The target is a minor tail protein from Caudoviricetes.

Target sequence: MSLEEVENTRMIRTEHGWIPEPELDPAWPDLVKLRWNAALIRDETGLSVTVHEANYSIGGVQQTGWYSVRLRYGMTSSVSVAHSYDSAWTYLNGIRAGAQAVQNQ

Starting antibody Fv, with the heavy chain (HC) and light chain (LC) each numbered sequentially: VH: EVQLVESGGGLIQPGGSLRLSCAASGLFLDDYEMHWVRQAPGKGLEWVSVLYDSGKTYYADSVKGRFTISRNNSKNTLYLQMNSLRAEDTAIYYCARDMGLGLDSWGQGTLVTVSS VL: DIQMTQSPSSVSASVGDRVTITCRASQGISNYLAWYQQKPGKAPQLLIYAASRLKSGVPPRFSGSGSGTDFTLTITSLQPEDFASYYCQQVNYGGPKTFGGGTKVEIK

Predicted complex (target, then binder):
């Protein structure tokens, strides 16, 4: 791996330190890629985070490519607004970072 | 902590019907893909069925037309309705949660014995 | 359906040995492969996901490799608690999630 490739690689926090973000198959549907990130967060933090297709309509027509992130805690939950793929990915990483910050207190 | 508890197994004659239940705690079933996996005595694991959070279902060829996977979200319980049972359906039946890349939570299993 | 061919069906080994288990998919599955350990009388447990990623809490003597059609699970120094059956599973999205036939690891 070249120095430039290392500098451009996204990193995630694990119990074993920082590692490169896992390579995702570009052919995976966007929802599958988001659910993979959510699965990592669950494994690392124990949080009950999931990703779903969002209800998002323009002119009464359901739009594809919009996602919501659900976080469950006991019997309650929060559900995000509808996100694009990139926004949902960033939102998930924010949840990871927040959970890791609490765990390090 | 996630817990999955199967029940409803027992002894049944060929041609009979049985409904298995999987009660979930620590998770909501409509958040995940849920599976049934079986294991005949002394044999390997055999995937049986999946229910996606969307409601889509898939079945192994060996059970298509005879088995139906479903859930009741208000009871947080997964079901496997098994009809026209055969001796080769004898197995321990597990329910399992799929977190997208593998079955990371499993129940203890419930034994189904199909015998005269 | 994607067929998963797992070998060997059994292996007898000593503590400290290196054990290698292979799994072949009948068509390409990228890295959509999981490995499970099942001890006698117990439900299976997820060891490895995405072909090479260790589930949290799995000892580092376990490793997975491969992509496409050919996959390997390796135990680098077999311990007594590793006596178990091991299964691969293809977990490709949107269809059946077939298992390999399993490998029984027996401690001499």
């Amino acid at each position: 791996m070249s120095l430039e490739e290392v500098e451009n690689t996204r990193m995630i926090r694990t119990e074993h330190g920082w590692i490169p973000e896992p390579e995702l198959d570009p052919a995976w549907p966007d929802l599958v890629k988001l659910r993979w990130n959510a699965a990592l967060i669950r494994d690392e933090t124990g949080l009950s985070v999931t990703v779903h297709e969002a209800n998002y309509s323009i002119g009464g027509v359901q739009q594809t490519g919009w996602y919501s992130v659900r976080l469950r805690y006991g019997m309650t939950s929060s559900v995000s607004v509808a996100h694009s793929y990139d926004s949902a990915w960033t939102y998930l990483n924010g949840i990871r970072a927040g959970a890791q910050a609490v765990q390090n207190q | 902590e996630v817990q999955l508890v199967e029940s409803g197994g027992g002894l049944i004659q060929p041609g009979g019907s049985l409904r298995l239940s999987c009660a979930a705690s620590g998770l909501f079933l409509d958040d995940y893909e849920m599976h049934w996996v079986r294991q005949a005595p002394g044999k390997g694991l055999e995937w049986v069925s999946v229910l996606y959070d969307s409601g889509k279902t898939y079945y192994a060829d060996s059970v298509k037309g005879r088995f139906t996977i479903s859930r009741n979200n208000s009871k947080n319980t997964l079901y496997l309705q098994m009809n026209s049972l055969r001796a080769e359906d004898t197995a321990i039946y597990y329910c399992a949660r799929d977190m997208g890349l593998g079955l990371d939570s499993w129940g203890q299993g419930t034994l189904v014995t199909v015998s005269s | 359906d994607i067929q998963m061919t797992q070998s060997p069906s059994s292996v007898s080994a000593s503590v400290g040995d290196r054990v290698t288990i292979t799994c072949r998919a009948s068509q390409g599955i990228s890295n959509y492969l999981a490995w499970y350990q099942q001890k006698p009388g117990k439900a299976p447990q997820l060891l490895i996901y995405a072909a090479s990623r260790l589930k949290s809490g799995v000892p580092p003597r376990f490793s997975g490799s491969g992509s496409g059609t050919d996959f390997t699970l390796t135990i680098t120094s077999l311990q007594p608690e590793d006596f178990a059956s091991y299964y691969c599973q293809q977990v490709n999205y949107g269809g059946p999630k077939t298992f390999g036939g399993g490998t029984k690891v027996e401690i001499k």

All structures and binding outcomes described here are computed predictions, not measurements.

The mutant HC F28Y is, in summary, a neutral change for predicted binding. In CDR-H1, F28 lies against target R72 and M75, whereas the tyrosine keeps only R72. The ring contact with the arginine may be what matters, with the hydroxyl adding little. The starting design remains the current lead.

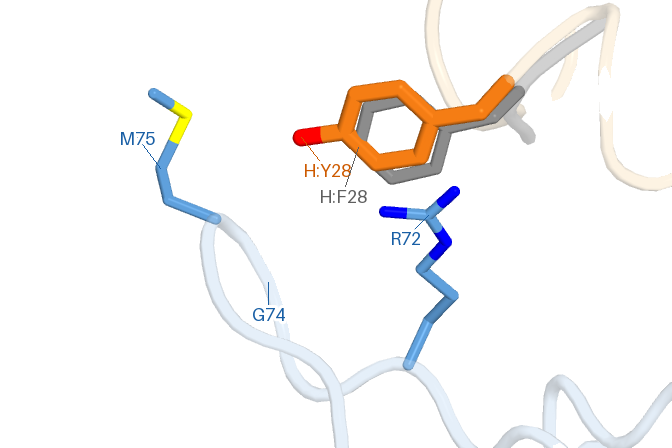
HC F28Y beside target R72, G74 and M75, with the old side chain in gray, the new one in orange and target residues in blue. Here and below, any dashes link polar atoms that lie close in one sampled model; the text goes by what most predictions agree on, which may be fewer bonds.

When introduced into this binder, HC Y32R is predicted to impair binding. The CDR-H1 tyrosine rests on target R42 and T50, but the mutant cannot be placed reliably on the target. Loss of the ring is a plausible cause, perhaps compounded by a positive charge near R42.

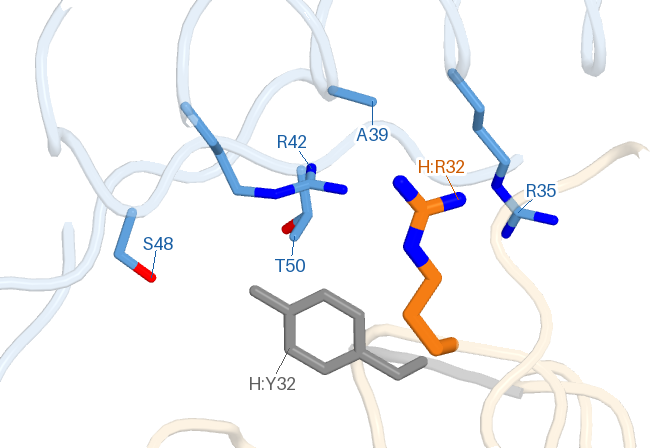
HC Y32R with target R35, A39, R42 and T50.

Following the paired replacements HC D31N and HC Y32R, predicted binding is greatly reduced. D31, also in CDR-H1, touches target T50 and forms salt bridges with target R70 and R72. The mutant's binding mode is uncertain, but it fares worse than Y32R alone, suggesting that a neutral amide cannot stand in for the carboxylate facing these strand arginines.

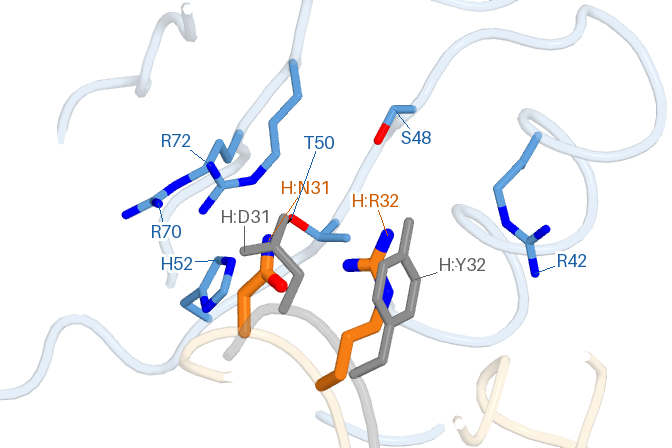
HC D31N and Y32R with target R42, T50, R70 and R72.

The interaction made by the HC D53S, LC K55L mutant is predicted to lose much strength against the current lead. HC D53 in CDR-H2 pairs with target R35 and hydrogen-bonds to target H52, while LC K55 in CDR-L2 pairs with target D43. Neither new residue can form a salt bridge, and no dependable complex emerges. Their separate costs are unknown.

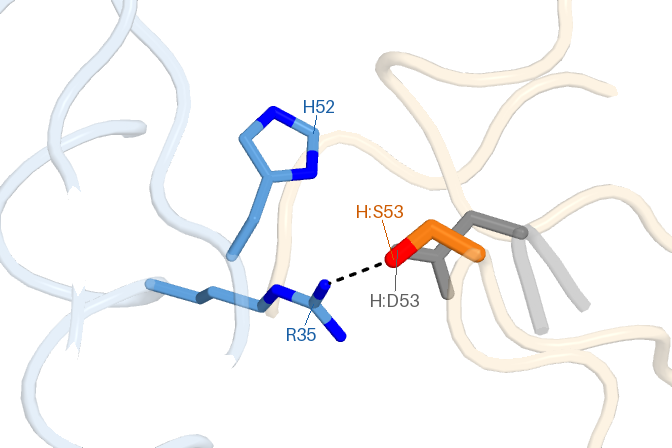
HC D53S with target R35 and H52.

For HC Y32N, the prediction is a setback. As with arginine, the position of the bound antibody becomes uncertain. Because asparagine is uncharged, repulsion cannot explain both results, and the likelier common cause is removal of the broad ring that covers target R42 and T50.

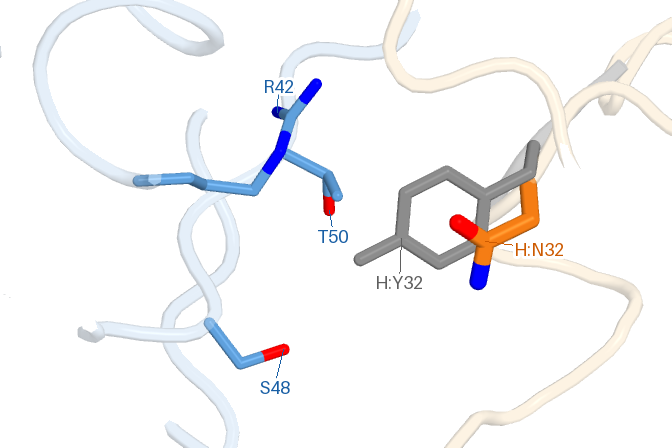
HC Y32N with target R42, S48 and T50.

Introduced together, HC D30V, HC L101Y and LC R53Y are expected to impair binding. In the current lead, HC D30 (CDR-H1) forms a salt bridge with target R72, HC L101 (CDR-H3) nestles against target W28 and W36, and LC R53 (CDR-L2) contacts target P22. The mutant has no well-defined placement. The lost charge pair or crowding at the tryptophans could be responsible, but no replacement can be singled out.

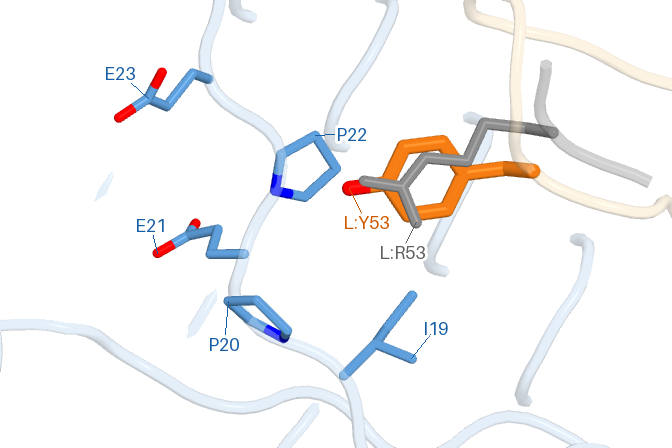
LC R53Y with target P20, E21, P22 and E23.

Following LC N31S and LC A50G, predicted binding is enhanced. Before and after replacement, position 31 in CDR-L1 only grazes target W28, and position 50 in CDR-L2 only grazes target W36. The gains lie elsewhere: LC S30 hydrogen-bonds to target W28, HC D53 settles against target H52, and HC M99 reaches target D43. The smaller residues may together allow a closer fit, and this mutant becomes the current lead.

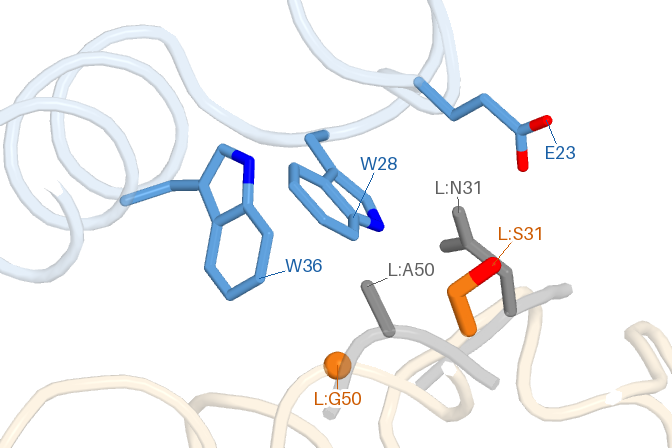
LC N31S and A50G with target E23, W28 and W36.

The interaction made by the LC S30Y, S31D, G50L mutant is predicted to be weaker than that of the current lead. Y30 leans on target D25 but lacks the serine's hydrogen bonds to target D25 and W28. LC D31 makes no lasting contact, possibly because target D25 repels it. LC L50 reaches target W28 and W36, and LC S56 gains a hydrogen bond to target D43. However, HC D53, M99 and L101 lose their respective contacts with target H52, D43 and W28, so the added bulk comes with losses across the interface.

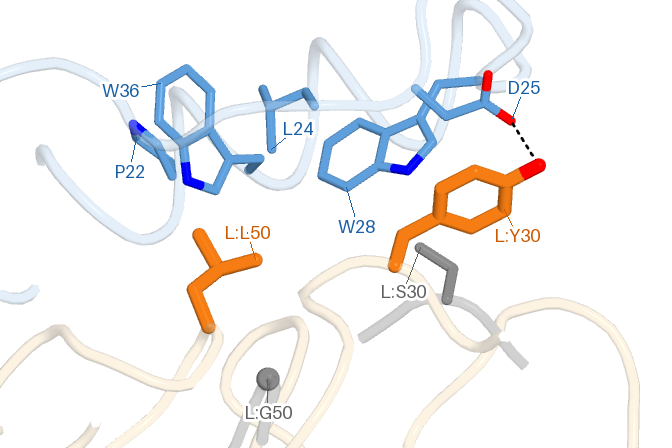
LC S30Y and G50L with target D25, W28 and W36.

The combination of HC D31S, HC G100L and LC G50A amounts to a large predicted setback. Serine removes the charge that pairs with target R70 and R72. Leucine adds bulk in CDR-H3, where G100 skims the target helix at W36, A39 and R42, and alanine restores the starting residue near target W36. No reliable complex is obtained. The result agrees with a need for an acid at HC 31, although crowding at HC 100 could also contribute.

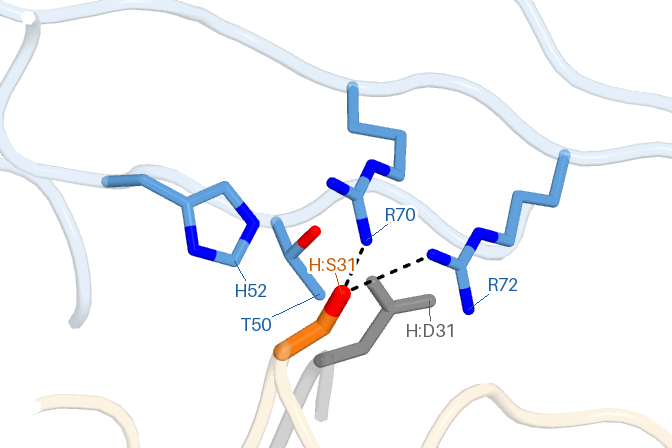
HC D31S with target T50, H52, R70 and R72.

When placed in the current lead, HC E33D and HC M99R impair predicted binding. The shorter acid in CDR-H1 retains the salt bridge to target R35. In CDR-H3, R99 gains a salt bridge to target D43 but gives up methionine's contact with target A39 and its backbone hydrogen bond to target R42. Elsewhere, LC S31 gains hydrogen bonds and HC L101 meets target V32, while HC D53, LC S30 and LC Y32 each lose a contact. The new charge pair apparently does not make up for the losses.

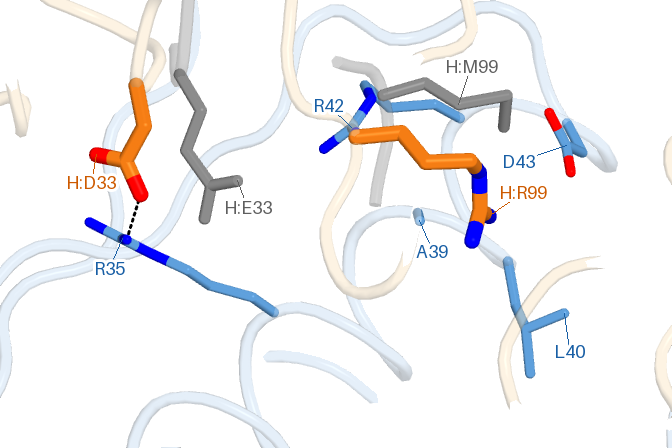
HC M99R and E33D with target R35, A39, R42 and D43.

Following LC Y49R, modelled binding is reduced. This framework tyrosine lies along target W36, L40 and D43 and hydrogen-bonds to D43, whereas arginine retains only W36. No salt bridge to D43 appears, and both LC K55 and HC M99 lose their hold on that residue. A ring seems to suit this partly nonpolar helix face better than a flexible cation.

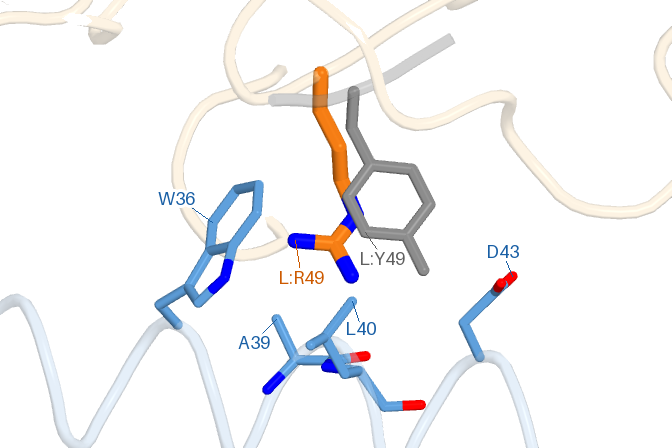
LC Y49R with target W36, L40 and D43.

The interaction made by the HC L29I, HC D30E, LC Y32L mutant is predicted to gain strength over the current lead. Neither residue at HC 29 steadily touches the target, and the longer HC E30 preserves the salt bridge to target R72. In CDR-L1, L32 keeps the tyrosine's contact with target W28 but lets go of target V32. Neighbouring LC S31 now hydrogen-bonds to target D25 and W28, while LC S30 releases D25, and HC M99 and LC Y49 no longer press against target D43. A reseated CDR-L1 may explain the gain, though no replacement is isolated. All three are carried forward.

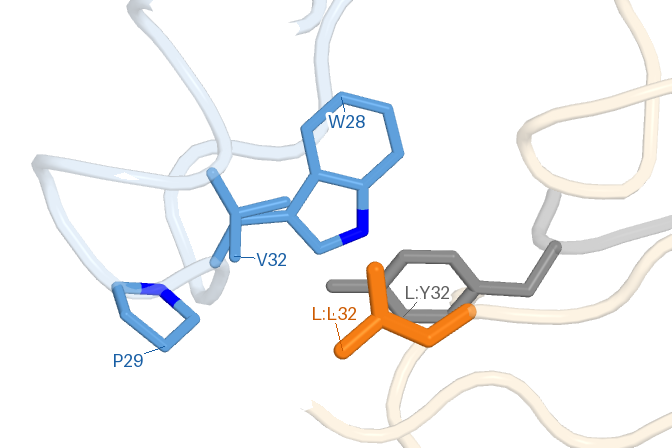
LC Y32L with target W28, P29 and V32.

HC Y32L is, in summary, a predicted setback. Leucine still meets target T50, as tyrosine does, and HC L101 gains target A39. However, HC D31 slips away from T50, and LC S31 loses its hydrogen bond to target W28. Taken with the arginine and asparagine mutants, this suggests that the site needs tyrosine's shape and that hydrophobicity alone is insufficient.

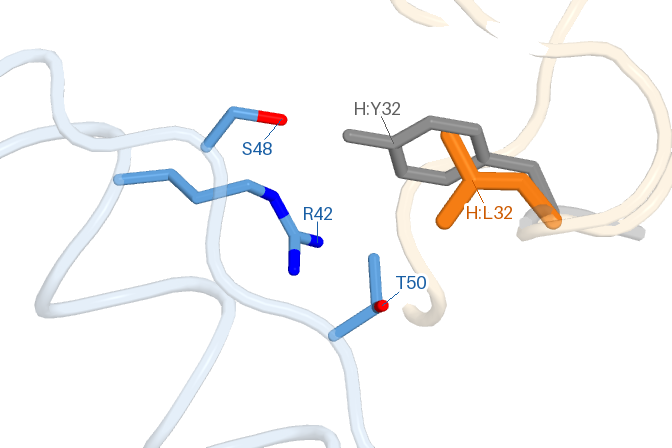
HC Y32L with target R42, S48 and T50.

When introduced together, LC S30A and LC G50L have essentially no effect on predicted binding. Alanine drops the serine's faint contact with the target loop, while L50 reaches target W28, V32 and W36. HC M99, HC L101 and LC L32 also gain contacts along the target helix, but LC S31 loses its hydrogen bonds to target D25 and HC D31 leaves target T50. The gains and losses appear to cancel, and the current lead is retained.

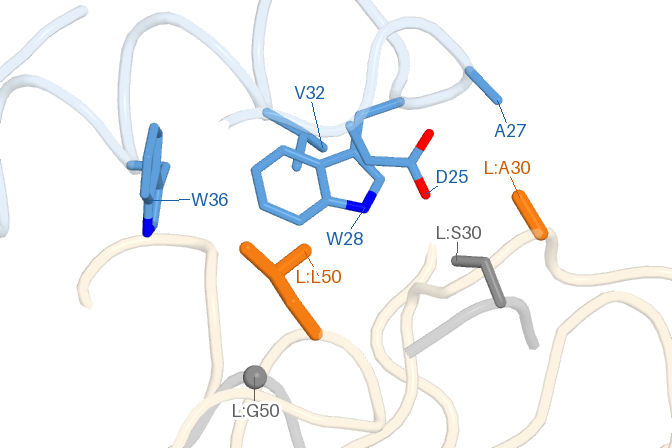
LC G50L and S30A with target D25, W28, V32 and W36.

Following LC R53M, predicted binding is enhanced. In the current lead, this CDR-L2 arginine rests on target L40 without forming a salt bridge. Methionine instead lies against target P22 and W28, although LC Y49 loses its hydrogen bond to target D43. A flexible, uncharged side chain probably suits the proline and indole rings better. This mutant becomes the current lead.

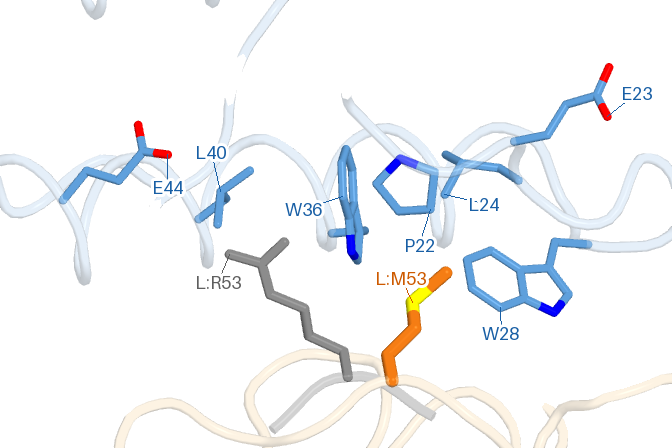
LC R53M with target P22, W28 and L40.

The interaction made by the LC S30E mutant is predicted to lose strength against the current lead. Serine only brushes target D25, A27 and W28, while glutamate lies on A27 and gains no polar partner. Negative charge near D25 may be the cause, as the contacts show no other clear loss.

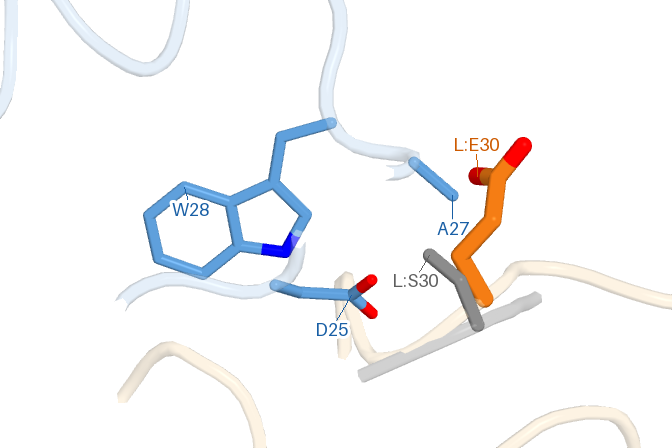
LC S30E with target D25, A27 and W28.

The predicted result of LC Y93V is a neutral change. The CDR-L3 tyrosine contacts target L31 and hydrogen-bonds to target E53, whereas valine touches target P29 instead. The position appears to tolerate this exchange of partners, and the tyrosine is retained.

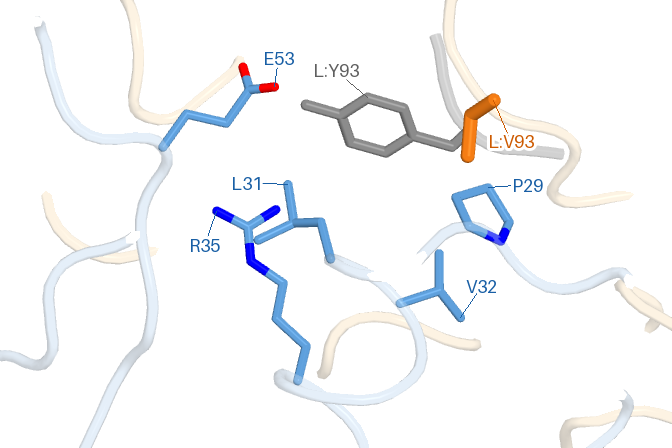
LC Y93V with target P29, L31 and E53.

The best design carries HC L29I and D30E with LC N31S, Y32L, A50G and R53M. It is predicted to bind far better than the starting design, with a confidently modelled interface.

Final sequence: VH: EVQLVESGGGLIQPGGSLRLSCAASGLFIEDYEMHWVRQAPGKGLEWVSVLYDSGKTYYADSVKGRFTISRNNSKNTLYLQMNSLRAEDTAIYYCARDMGLGLDSWGQGTLVTVSS VL: DIQMTQSPSSVSASVGDRVTITCRASQGISSLLAWYQQKPGKAPQLLIYGASMLKSGVPPRFSGSGSGTDFTLTITSLQPEDFASYYCQQVNYGGPKTFGGGTKVEIK

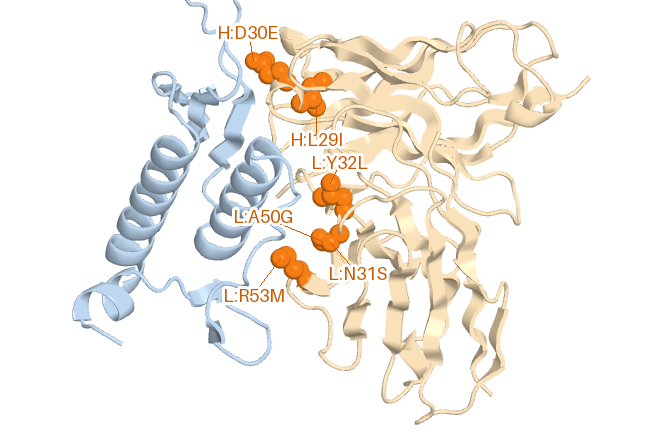
The final complex, with the target in pale blue, the binder in pale orange and side chains that differ from the start as orange spheres.

For this target, the predictions favor an acidic heavy-chain surface facing the arginines. HC E30 and D31 engage target R72, D31 also engages R70, and HC E33 and D53 engage R35. Every mutant that removes one of these charges fares worse, though always alongside other replacements. Aromatic residues are favored at HC 32, over target R42 and T50, and at LC 49, against target W36. Either phenylalanine or tyrosine serves at HC 28.

Around target P22, W28, V32, W36 and A39, the predictions favor aliphatic side chains, namely HC M99 and L101 and LC L32 and M53. Small residues suit LC 30 and 31, with S31 hydrogen-bonding to target D25 and W28. Enlarging LC G50 brings no net gain in the combinations tried, while LC 93 accepts tyrosine or valine. The predictions argue against acids beside target D25, against exchanging HC Y32 for a nonaromatic residue, and against arginine at LC 49 or, less certainly, HC 99, despite the nearby target D43.